Researcher: The target is a mitochondrial import inner membrane translocase subunit from Lolium. The site spans a pair of helices and the loop joining them.

Target sequence: MDASGVNPRLLALIEEEKRKVIANEIIAKLTDTCWDKCITGSIGSSFSNSEVACLSNCAARFAELKMHIMQQFQKR

Starting minibinder, our first template: SSEIEELMKKIPPEYREFFELFAENFLKKYREQRRREREERERREREGGGGGEERKKKEEEEDAKGEKQLLLLVLKIALEVSKSN

Structure prediction before any mutation:
Amino acid sequence: MDASGVNPRLLALIEEEKRKVIANEIIAKLTDTCWDKCITGSIGSSFSNSEVACLSNCAARFAELKMHIMQQFQKR
Amino acid sequence: SSEIEELMKKIPPEYREFFELFAENFLKKYREQRRREREERERREREGGGGGEERKKKEEEEDAKGEKQLLLLVLKIALEVSKSN
């Protein structure tokens, strides 16, 4: 490492942290979408059967898609 | 609670980080909506007055119960997704 550069291991850690930040933002947008679609009234200490089914279907679809994309990258 | 811990042990490691993030974000949405609903109720009560301490305790109990139910829901979703792969 020269005096003007950054350690390559430090750069790799920074890039890994950026990926985690981006992944968290994507998950936050997905959870916002699911919540807004499925939760249309006030909430209490439990969720109705329709709310449970809606959240379950929405979250599962996004989780499956995300895992599929990650697996395709790992096959390289 | 022990139910949550048991479900978390069943989640394959490659799925765990994603579903922990889903749980964290759904809990954030729940807490924000409960806070907004509480603020709206308090605004109406300033017009009518009364009962704040007893209602605050009841709301705290409701919040804790709802958060637990939401965590259980997210964990069960994670298990269903992991079994399909």
């Amino acid at each position: 490492m020269d005096a003007s550069g950054v350690n390559p291991r430090l750069l790799a850690l920074i890039e890994e942290e950026k990926r985690k930040v981006i992944a968290n933002e994507i998950i936050a947008k997905l959870t916002d979408t699911c919540w807004d679609k499925c939760i249309t009234g006030s909430i209490g200490s439990s969720f109705s059967n329709s709310e449970v089914a809606c959240l379950s279907n929405c979250a599962a679809r996004f989780a499956e898609l995300k895992m599929h994309i990650m697996q395709q990258f790992q096959k390289r | 609670s022990s139910e949550i811990e048991e479900l978390m042990k069943k989640i394959p490691p490659e799925y765990r980080e994603f579903f922990e993030l889903f749980a964290e974000n759904f809990l954030k949405k729940y807490r924000e909506q409960r806070r907004r609903e509480r603020e709206e109720r308090e605004r109406r009560e300033r017009e009518g007055g009364g009962g704040g301490e007893e209602r605050k305790k009841k709301e705290e109990e409701e919040d804790a119960k709802g958060e637990k139910q939401l965590l259980l829901l997210v964990l069960k979703i994670a298990l269903e997704v992991s079994k399909s792969n």

Modeller: The binder meets it with its second and third helices. All structures and binding effects here come from computation, not measurement. Edited residues are the binder's, and those they touch are the target's.

Researcher: Glu14 grazes Met67, while Gln33 hydrogen-bonds to Trp35 and the Gly41 backbone and rests on Ile43. Say we engineer in E14Y+Q33V. Predicted gain, loss, or no real change in binding?

Modeller: A loss. Tyr14 packs on Met67 and Val33 on Trp35 and Ile43, but valine's side chain cannot hydrogen-bond, a likely cost.

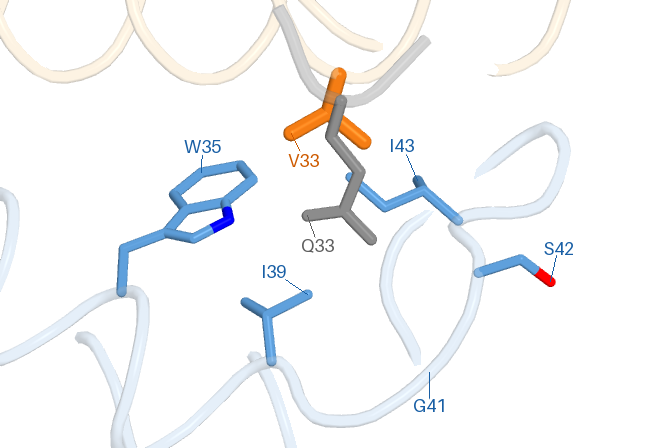
Q33V near target Trp35, Gly41 and Ile43, with the old side chain gray, the new orange and target residues blue. The close-ups each come from a single predicted structure, whose polar contacts are dashed; the text goes by what most predictions agree on, which may be fewer bonds.

Researcher: Leu21 lies against Ile27; Glu37 touches Ser42 and bonds to the Ile43 backbone. Suppose we swap in L21H+E37Y. A predicted upgrade?

Modeller: No, a downgrade. His21 keeps Ile27 and bonds to Asn24, but Tyr37 finds no stable partner, probably loosening the hold on the loop.

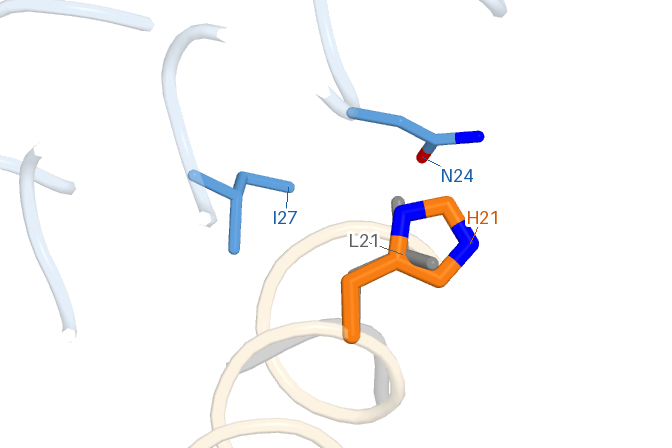
L21H beside target Asn24 and Ile27.

Researcher: Asn25 touches Thr31, and Glu37 holds the loop. Does N25H+E37Q give better predicted affinity than the template?

Modeller: Yes, better affinity, so this becomes the template. His25 bonds to Asn24 and spreads across Ile27, Ala28 and Thr31. Gln37 keeps glutamate's contacts and adds packing on Ile43. Either closer fit could be responsible.

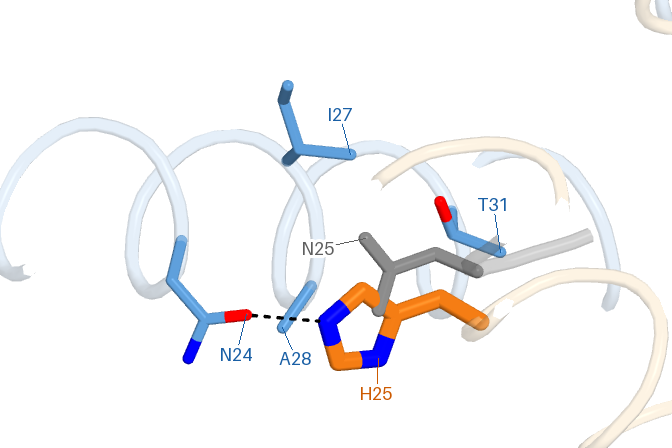
N25H with target Asn24, Ile27, Ala28 and Thr31.

Researcher: Gln37 now contacts Ser42 and Ile43, while Gln69 brushes Ser45 and Phe47. Tell me if Q37N+Q69R compromises predicted binding.

Modeller: Yes, badly. Arg69 bonds to the Ser45 backbone and touches Ser46. Asn37 keeps the backbone bond but loses its packing, perhaps because it is a carbon shorter.

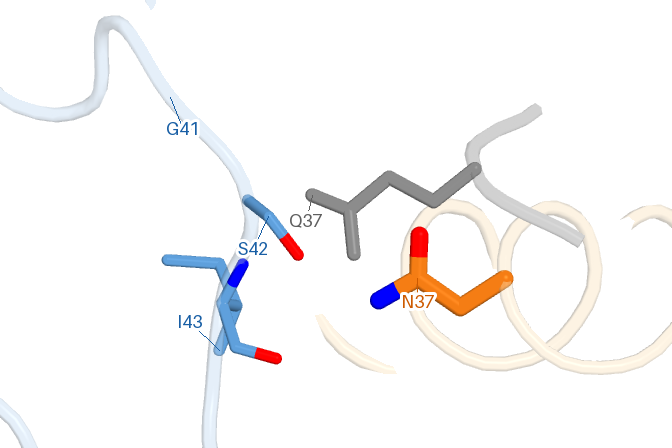
Q37N by target Gly41, Ser42 and Ile43.

Researcher: Gly66 skims Gly44, Ser45 and Phe47; Ser84 hydrogen-bonds to Glu64. Classify predicted binding with G66R+S84W as increased, decreased or unchanged.

Modeller: Greatly decreased. Trp84 trades its predecessor's bond for packing on Ala60 and Glu64. Arg66 reaches Ile43, Gly44 and Ser45, but binder Tyr30 and Arg34 lose their backbone bonds to the loop, suggesting crowding.

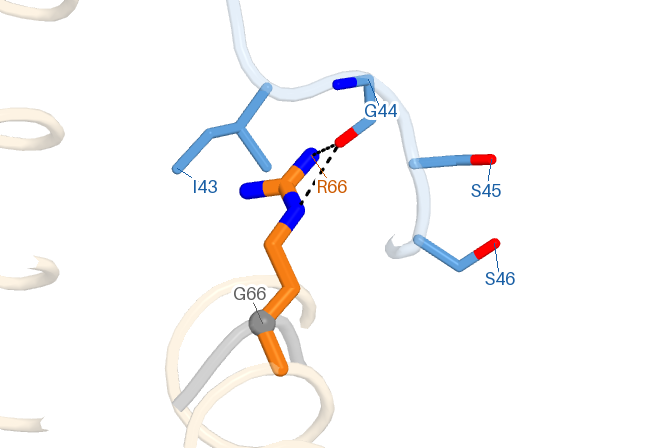
G66R against target Ile43, Gly44 and Ser45.

Researcher: Tyr30 nestles among Trp35, Ile43 and Phe47 and bonds to the Gly44 backbone. Ile77 covers Ser56 and Ala59. Might Y30W+I77N make a weaker binder?

Modeller: Yes, weaker in the prediction. Trp30 keeps the packing without the bond, and polar Asn77 touches only Ala59. Either loss could matter.

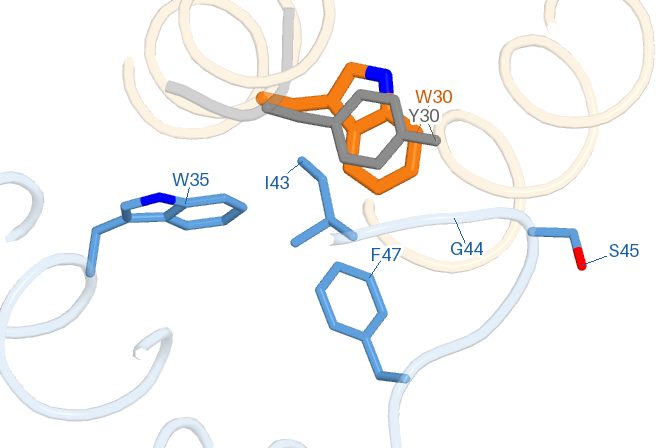
Y30W among target Trp35, Ile43, Gly44 and Phe47.

Researcher: Phe22 contacts Ile27 and Ala59, and Tyr30 fills that hydrophobic patch. With F22W+Y30K, is the prediction gain, loss or no change?

Modeller: A large loss. Trp22 adds Ala63, but Lys30 retains only Trp35. A flexible, charged chain probably replaces the ring poorly.

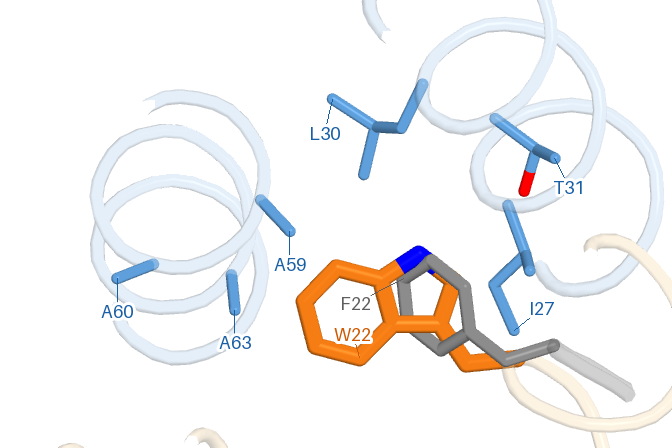
F22W facing target Ile27, Ala59 and Ala63.

Researcher: Gln33 bridges Trp35 and Gly41, while Glu62 hardly reaches Gly44 and Ser45. Would Q33N+E62A be a predicted upgrade?

Modeller: No, a downgrade. Ala62 stays marginal. Asn33 touches Ile43 but makes neither hydrogen bond, so the amide seems to need glutamine's reach.

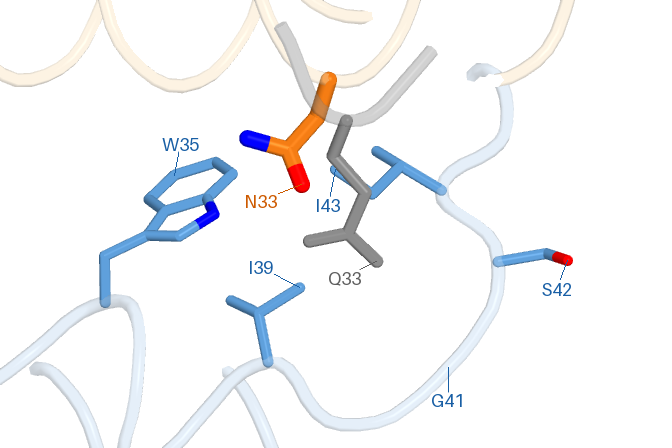
Q33N near target Trp35, Gly41 and Ile43.

Researcher: Phe22 meets Ile27 and Ala59; His25 bonds to Asn24 and covers Ile27, Ala28 and Thr31. Does F22L+H25I improve computed affinity?

Modeller: No, it is about equal, and the template stays. Leu22 keeps Ala59, while Ile25 drops the bond and lies on Ala28, Thr31 and Asp32. A new salt bridge from binder Glu17 to target Lys66 may compensate.

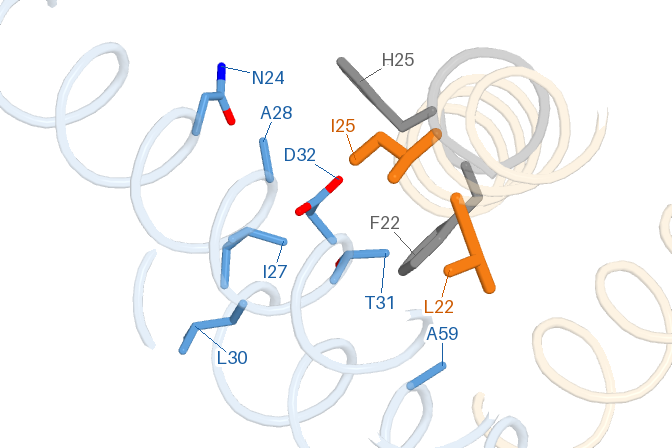
F22L+H25I along target Asn24, Ile27, Ala28, Thr31, Asp32 and Ala59.

Researcher: Lys65 rests on Ser45, and Leu73 on Val52 and Leu55. Does K65N+L73Q compromise modelled binding?

Modeller: Yes, severely. Asn65 scarcely reaches Ser45, and Gln73 loses Leu55. A polar amide likely suits that hydrophobic surface poorly.

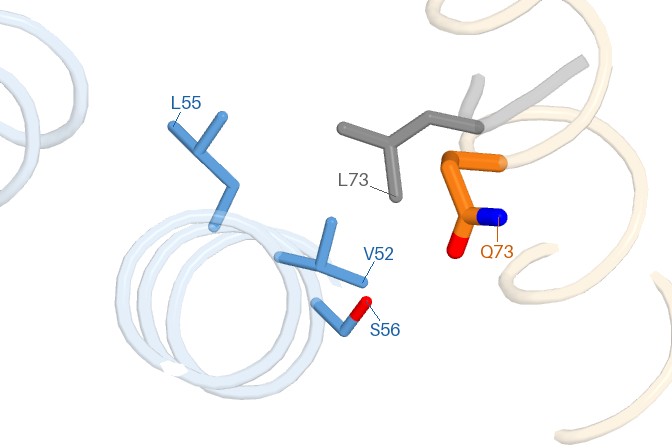
L73Q beside target Val52, Leu55 and Ser56.

Researcher: Tyr30 sits between Trp35 and the loop, with Glu62 at the loop's edge. Is predicted binding increased, decreased or unchanged by Y30K+E62L?

Modeller: Sharply decreased. Leu62 packs on Ser45 and Lys30 on Trp35 and Phe47, but tyrosine's Ile43 contact and Gly44 bond vanish. Both Lys30 variants fare badly, which points toward that edit.

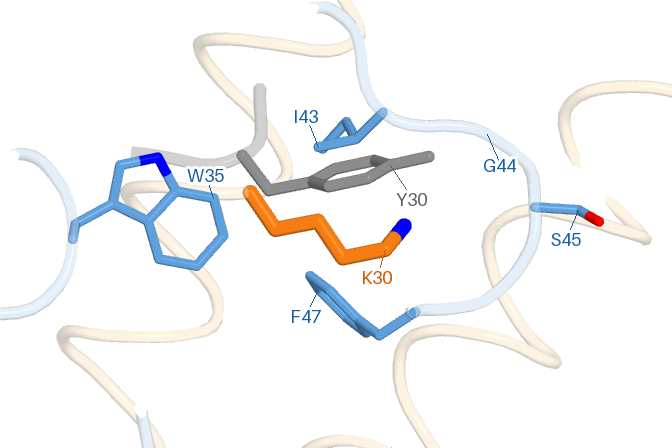
Y30K with target Trp35, Ile43, Gly44 and Phe47.

Researcher: His25 holds the helix around Asn24, and Tyr30 the patch around Trp35. I wonder whether H25M+Y30I is predicted to bind more weakly.

Modeller: Yes, much more weakly. The model cannot place this binder reliably, so no contacts explain the result. Losing both rings may simply remove too much support.

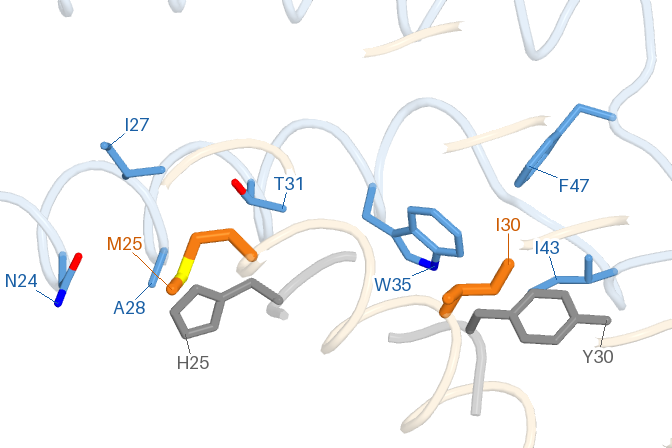
H25M+Y30I with target Asn24, Ile27, Thr31, Trp35, Ile43 and Phe47.

Researcher: Lys29 lies along Trp35 and forms salt bridges with Asp32 and Asp36; Glu80 has no lasting contact. Say we introduce K29Y+E80H. Gain, loss or no change?

Modeller: A predicted loss. His80 just grazes Ala60. Tyr29 packs on Thr31, Asp32 and Trp35 and bonds to Asp32, but the acidic pair probably prefers a positive charge.

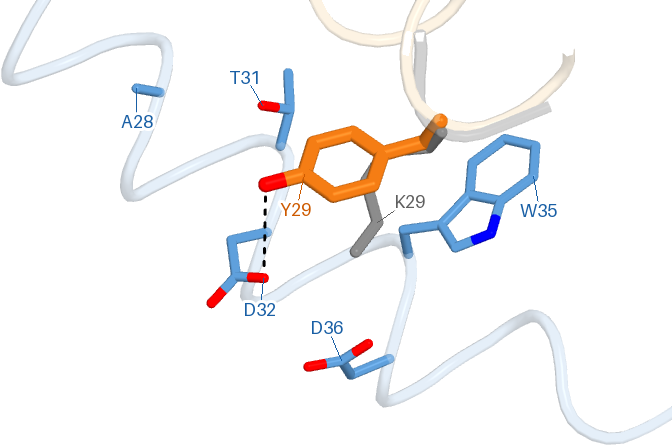
K29Y near target Asp32, Trp35 and Asp36.

Researcher: Leu21 touches Asn24 and Ile27; Gln33 bonds to Trp35 and Gly41. Suppose we use L21F+Q33M. An upgrade?

Modeller: No, a predicted downgrade. Met33 packs on Ile39 and Ile43 without those bonds. Phe21 meets Ile27 and Ala28, possibly crowding binder His25, which loses Asn24 and Ile27.

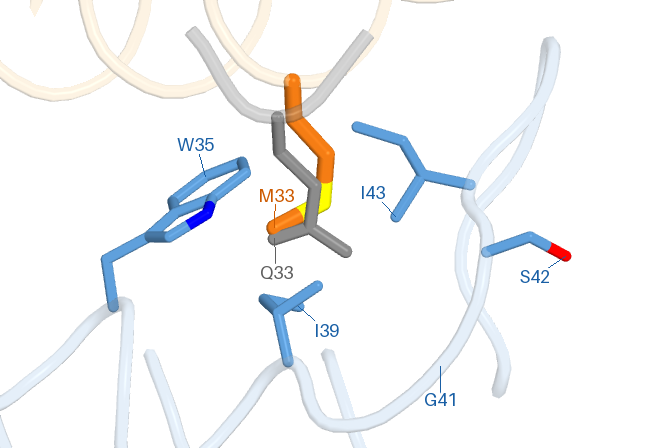
Q33M beside target Trp35, Ile39, Gly41 and Ile43.

Researcher: From the same Gln33 contacts, and Glu62 skimming Gly44 and Ser45, does Q33M+E62H give better predicted affinity?

Modeller: No, far poorer affinity. His62 packs on Ser45 and Met33 on Trp35, Ile39 and Ile43, while binder Gln37 loses its backbone bond. Extra packing apparently cannot replace the hydrogen bonds here.

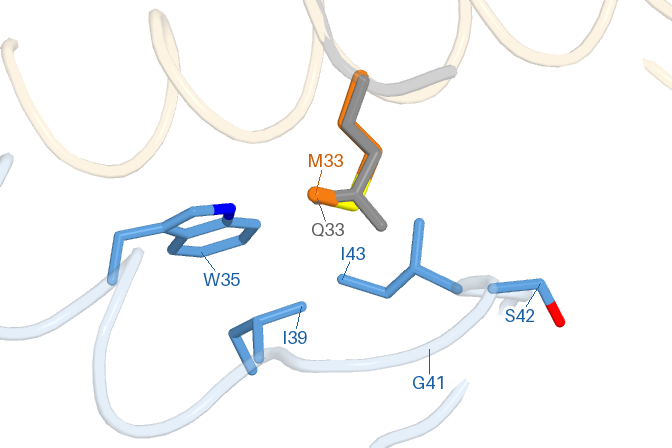
Q33M amid target Trp35, Ile39, Gly41 and Ile43.

Researcher: Phe18 rests on Ala63, and Ser84 bonds to Glu64. Tell me if F18I+S84I compromises binding.

Modeller: No, predicted binding is intact, and the template stays. Ile18 only brushes Ile27, and Ile84 packs on Glu64 without bonding. These outlying positions seem tolerant.

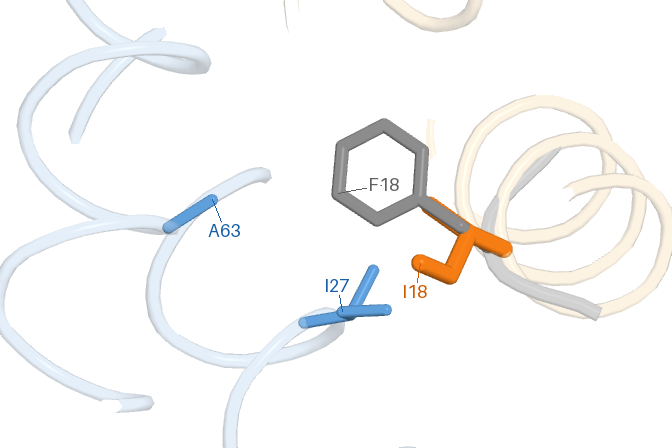
F18I near target Ile27 and Ala63.

Researcher: Tyr30 contacts Trp35, Ile43, Gly44 and Phe47; Leu73 covers Val52 and Leu55. How would you classify predicted binding with Y30N+L73T?

Modeller: Decreased. Asn30 keeps only Trp35, and Thr73 barely reaches Val52 and Ser56. Both smaller, polar side chains likely leave hydrophobic surface uncovered.

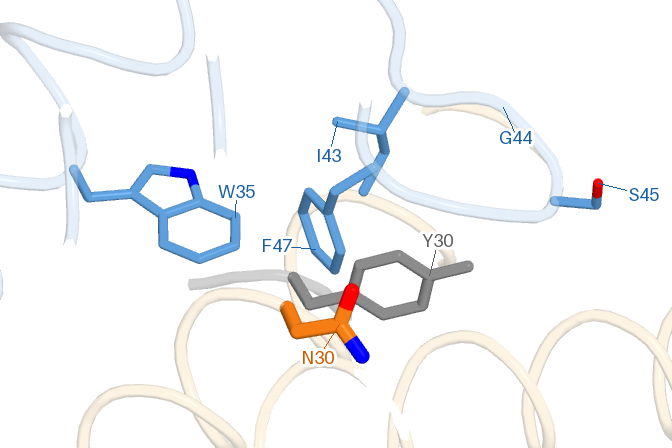
Y30N by target Trp35, Ile43, Gly44 and Phe47.

Researcher: Phe22 touches Ile27 and Ala59, while Leu75 has no steady partner. Might F22L+L75A make a weaker binder?

Modeller: Not weaker; predicted stronger, in fact, and it becomes the template. Leu22 touches only Ile27 and Ala75 stays off the target, so the contacts don't explain the gain.

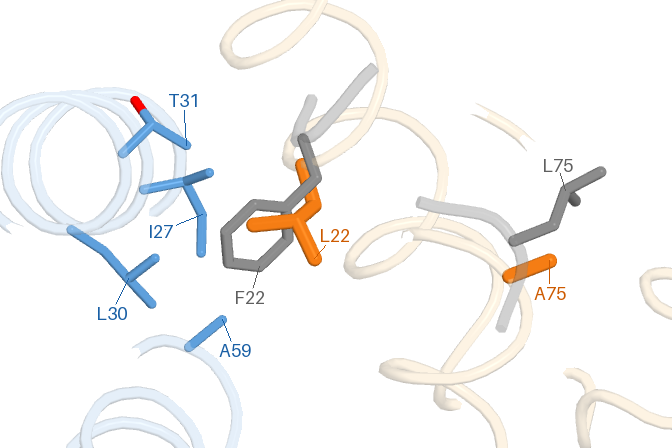
F22L+L75A, with target Ile27, Leu30, Thr31 and Ala59.

Researcher: Which design is best overall?

Modeller: That one, carrying F22L+N25H+E37Q+L75A. It is predicted to bind far better than the start, with a confidently modelled interface.

Final sequence: SSEIEELMKKIPPEYREFFELLAEHFLKKYREQRRRQREERERREREGGGGGEERKKKEEEEDAKGEKQLLLLVAKIALEVSKSN

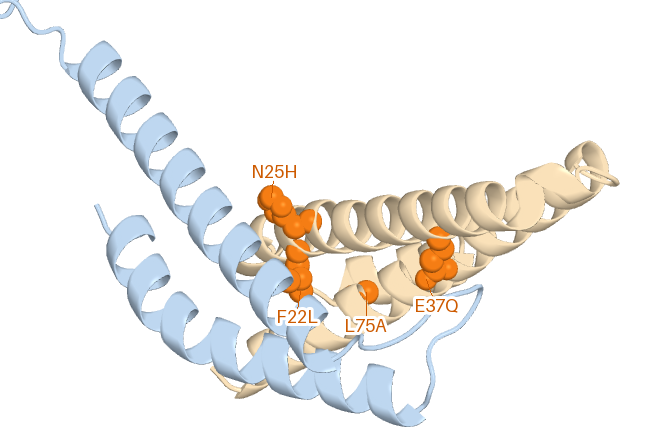
The final complex, target pale blue and binder pale orange, with side chains changed from the start as orange spheres.

Researcher: What does this target want from a binder?

Modeller: Every edit comes paired, so individual roles are inferred. The predictions favor tyrosine at binder position 30, its ring against target Trp35, Ile43 and Phe47 and its hydroxyl available to Gly44. They favor glutamines at 33 and 37, long enough to bond to the loop backbone while packing there, and lysine at 29 facing target Asp32 and Asp36. Hydrophobic binder residues Leu73 and Ile77 suit the target helix from Val52 to Ala59. Binder His25 fits the other helix, though isoleucine is tolerated alongside Leu22, and positions 18 and 84 appear flexible.

The predictions disfavor replacing binder Tyr30, shortening either glutamine, adding bulk at binder Gly66, putting polar groups on the hydrophobic patches, and trading the central hydrogen bonds or salt bridges for more packing.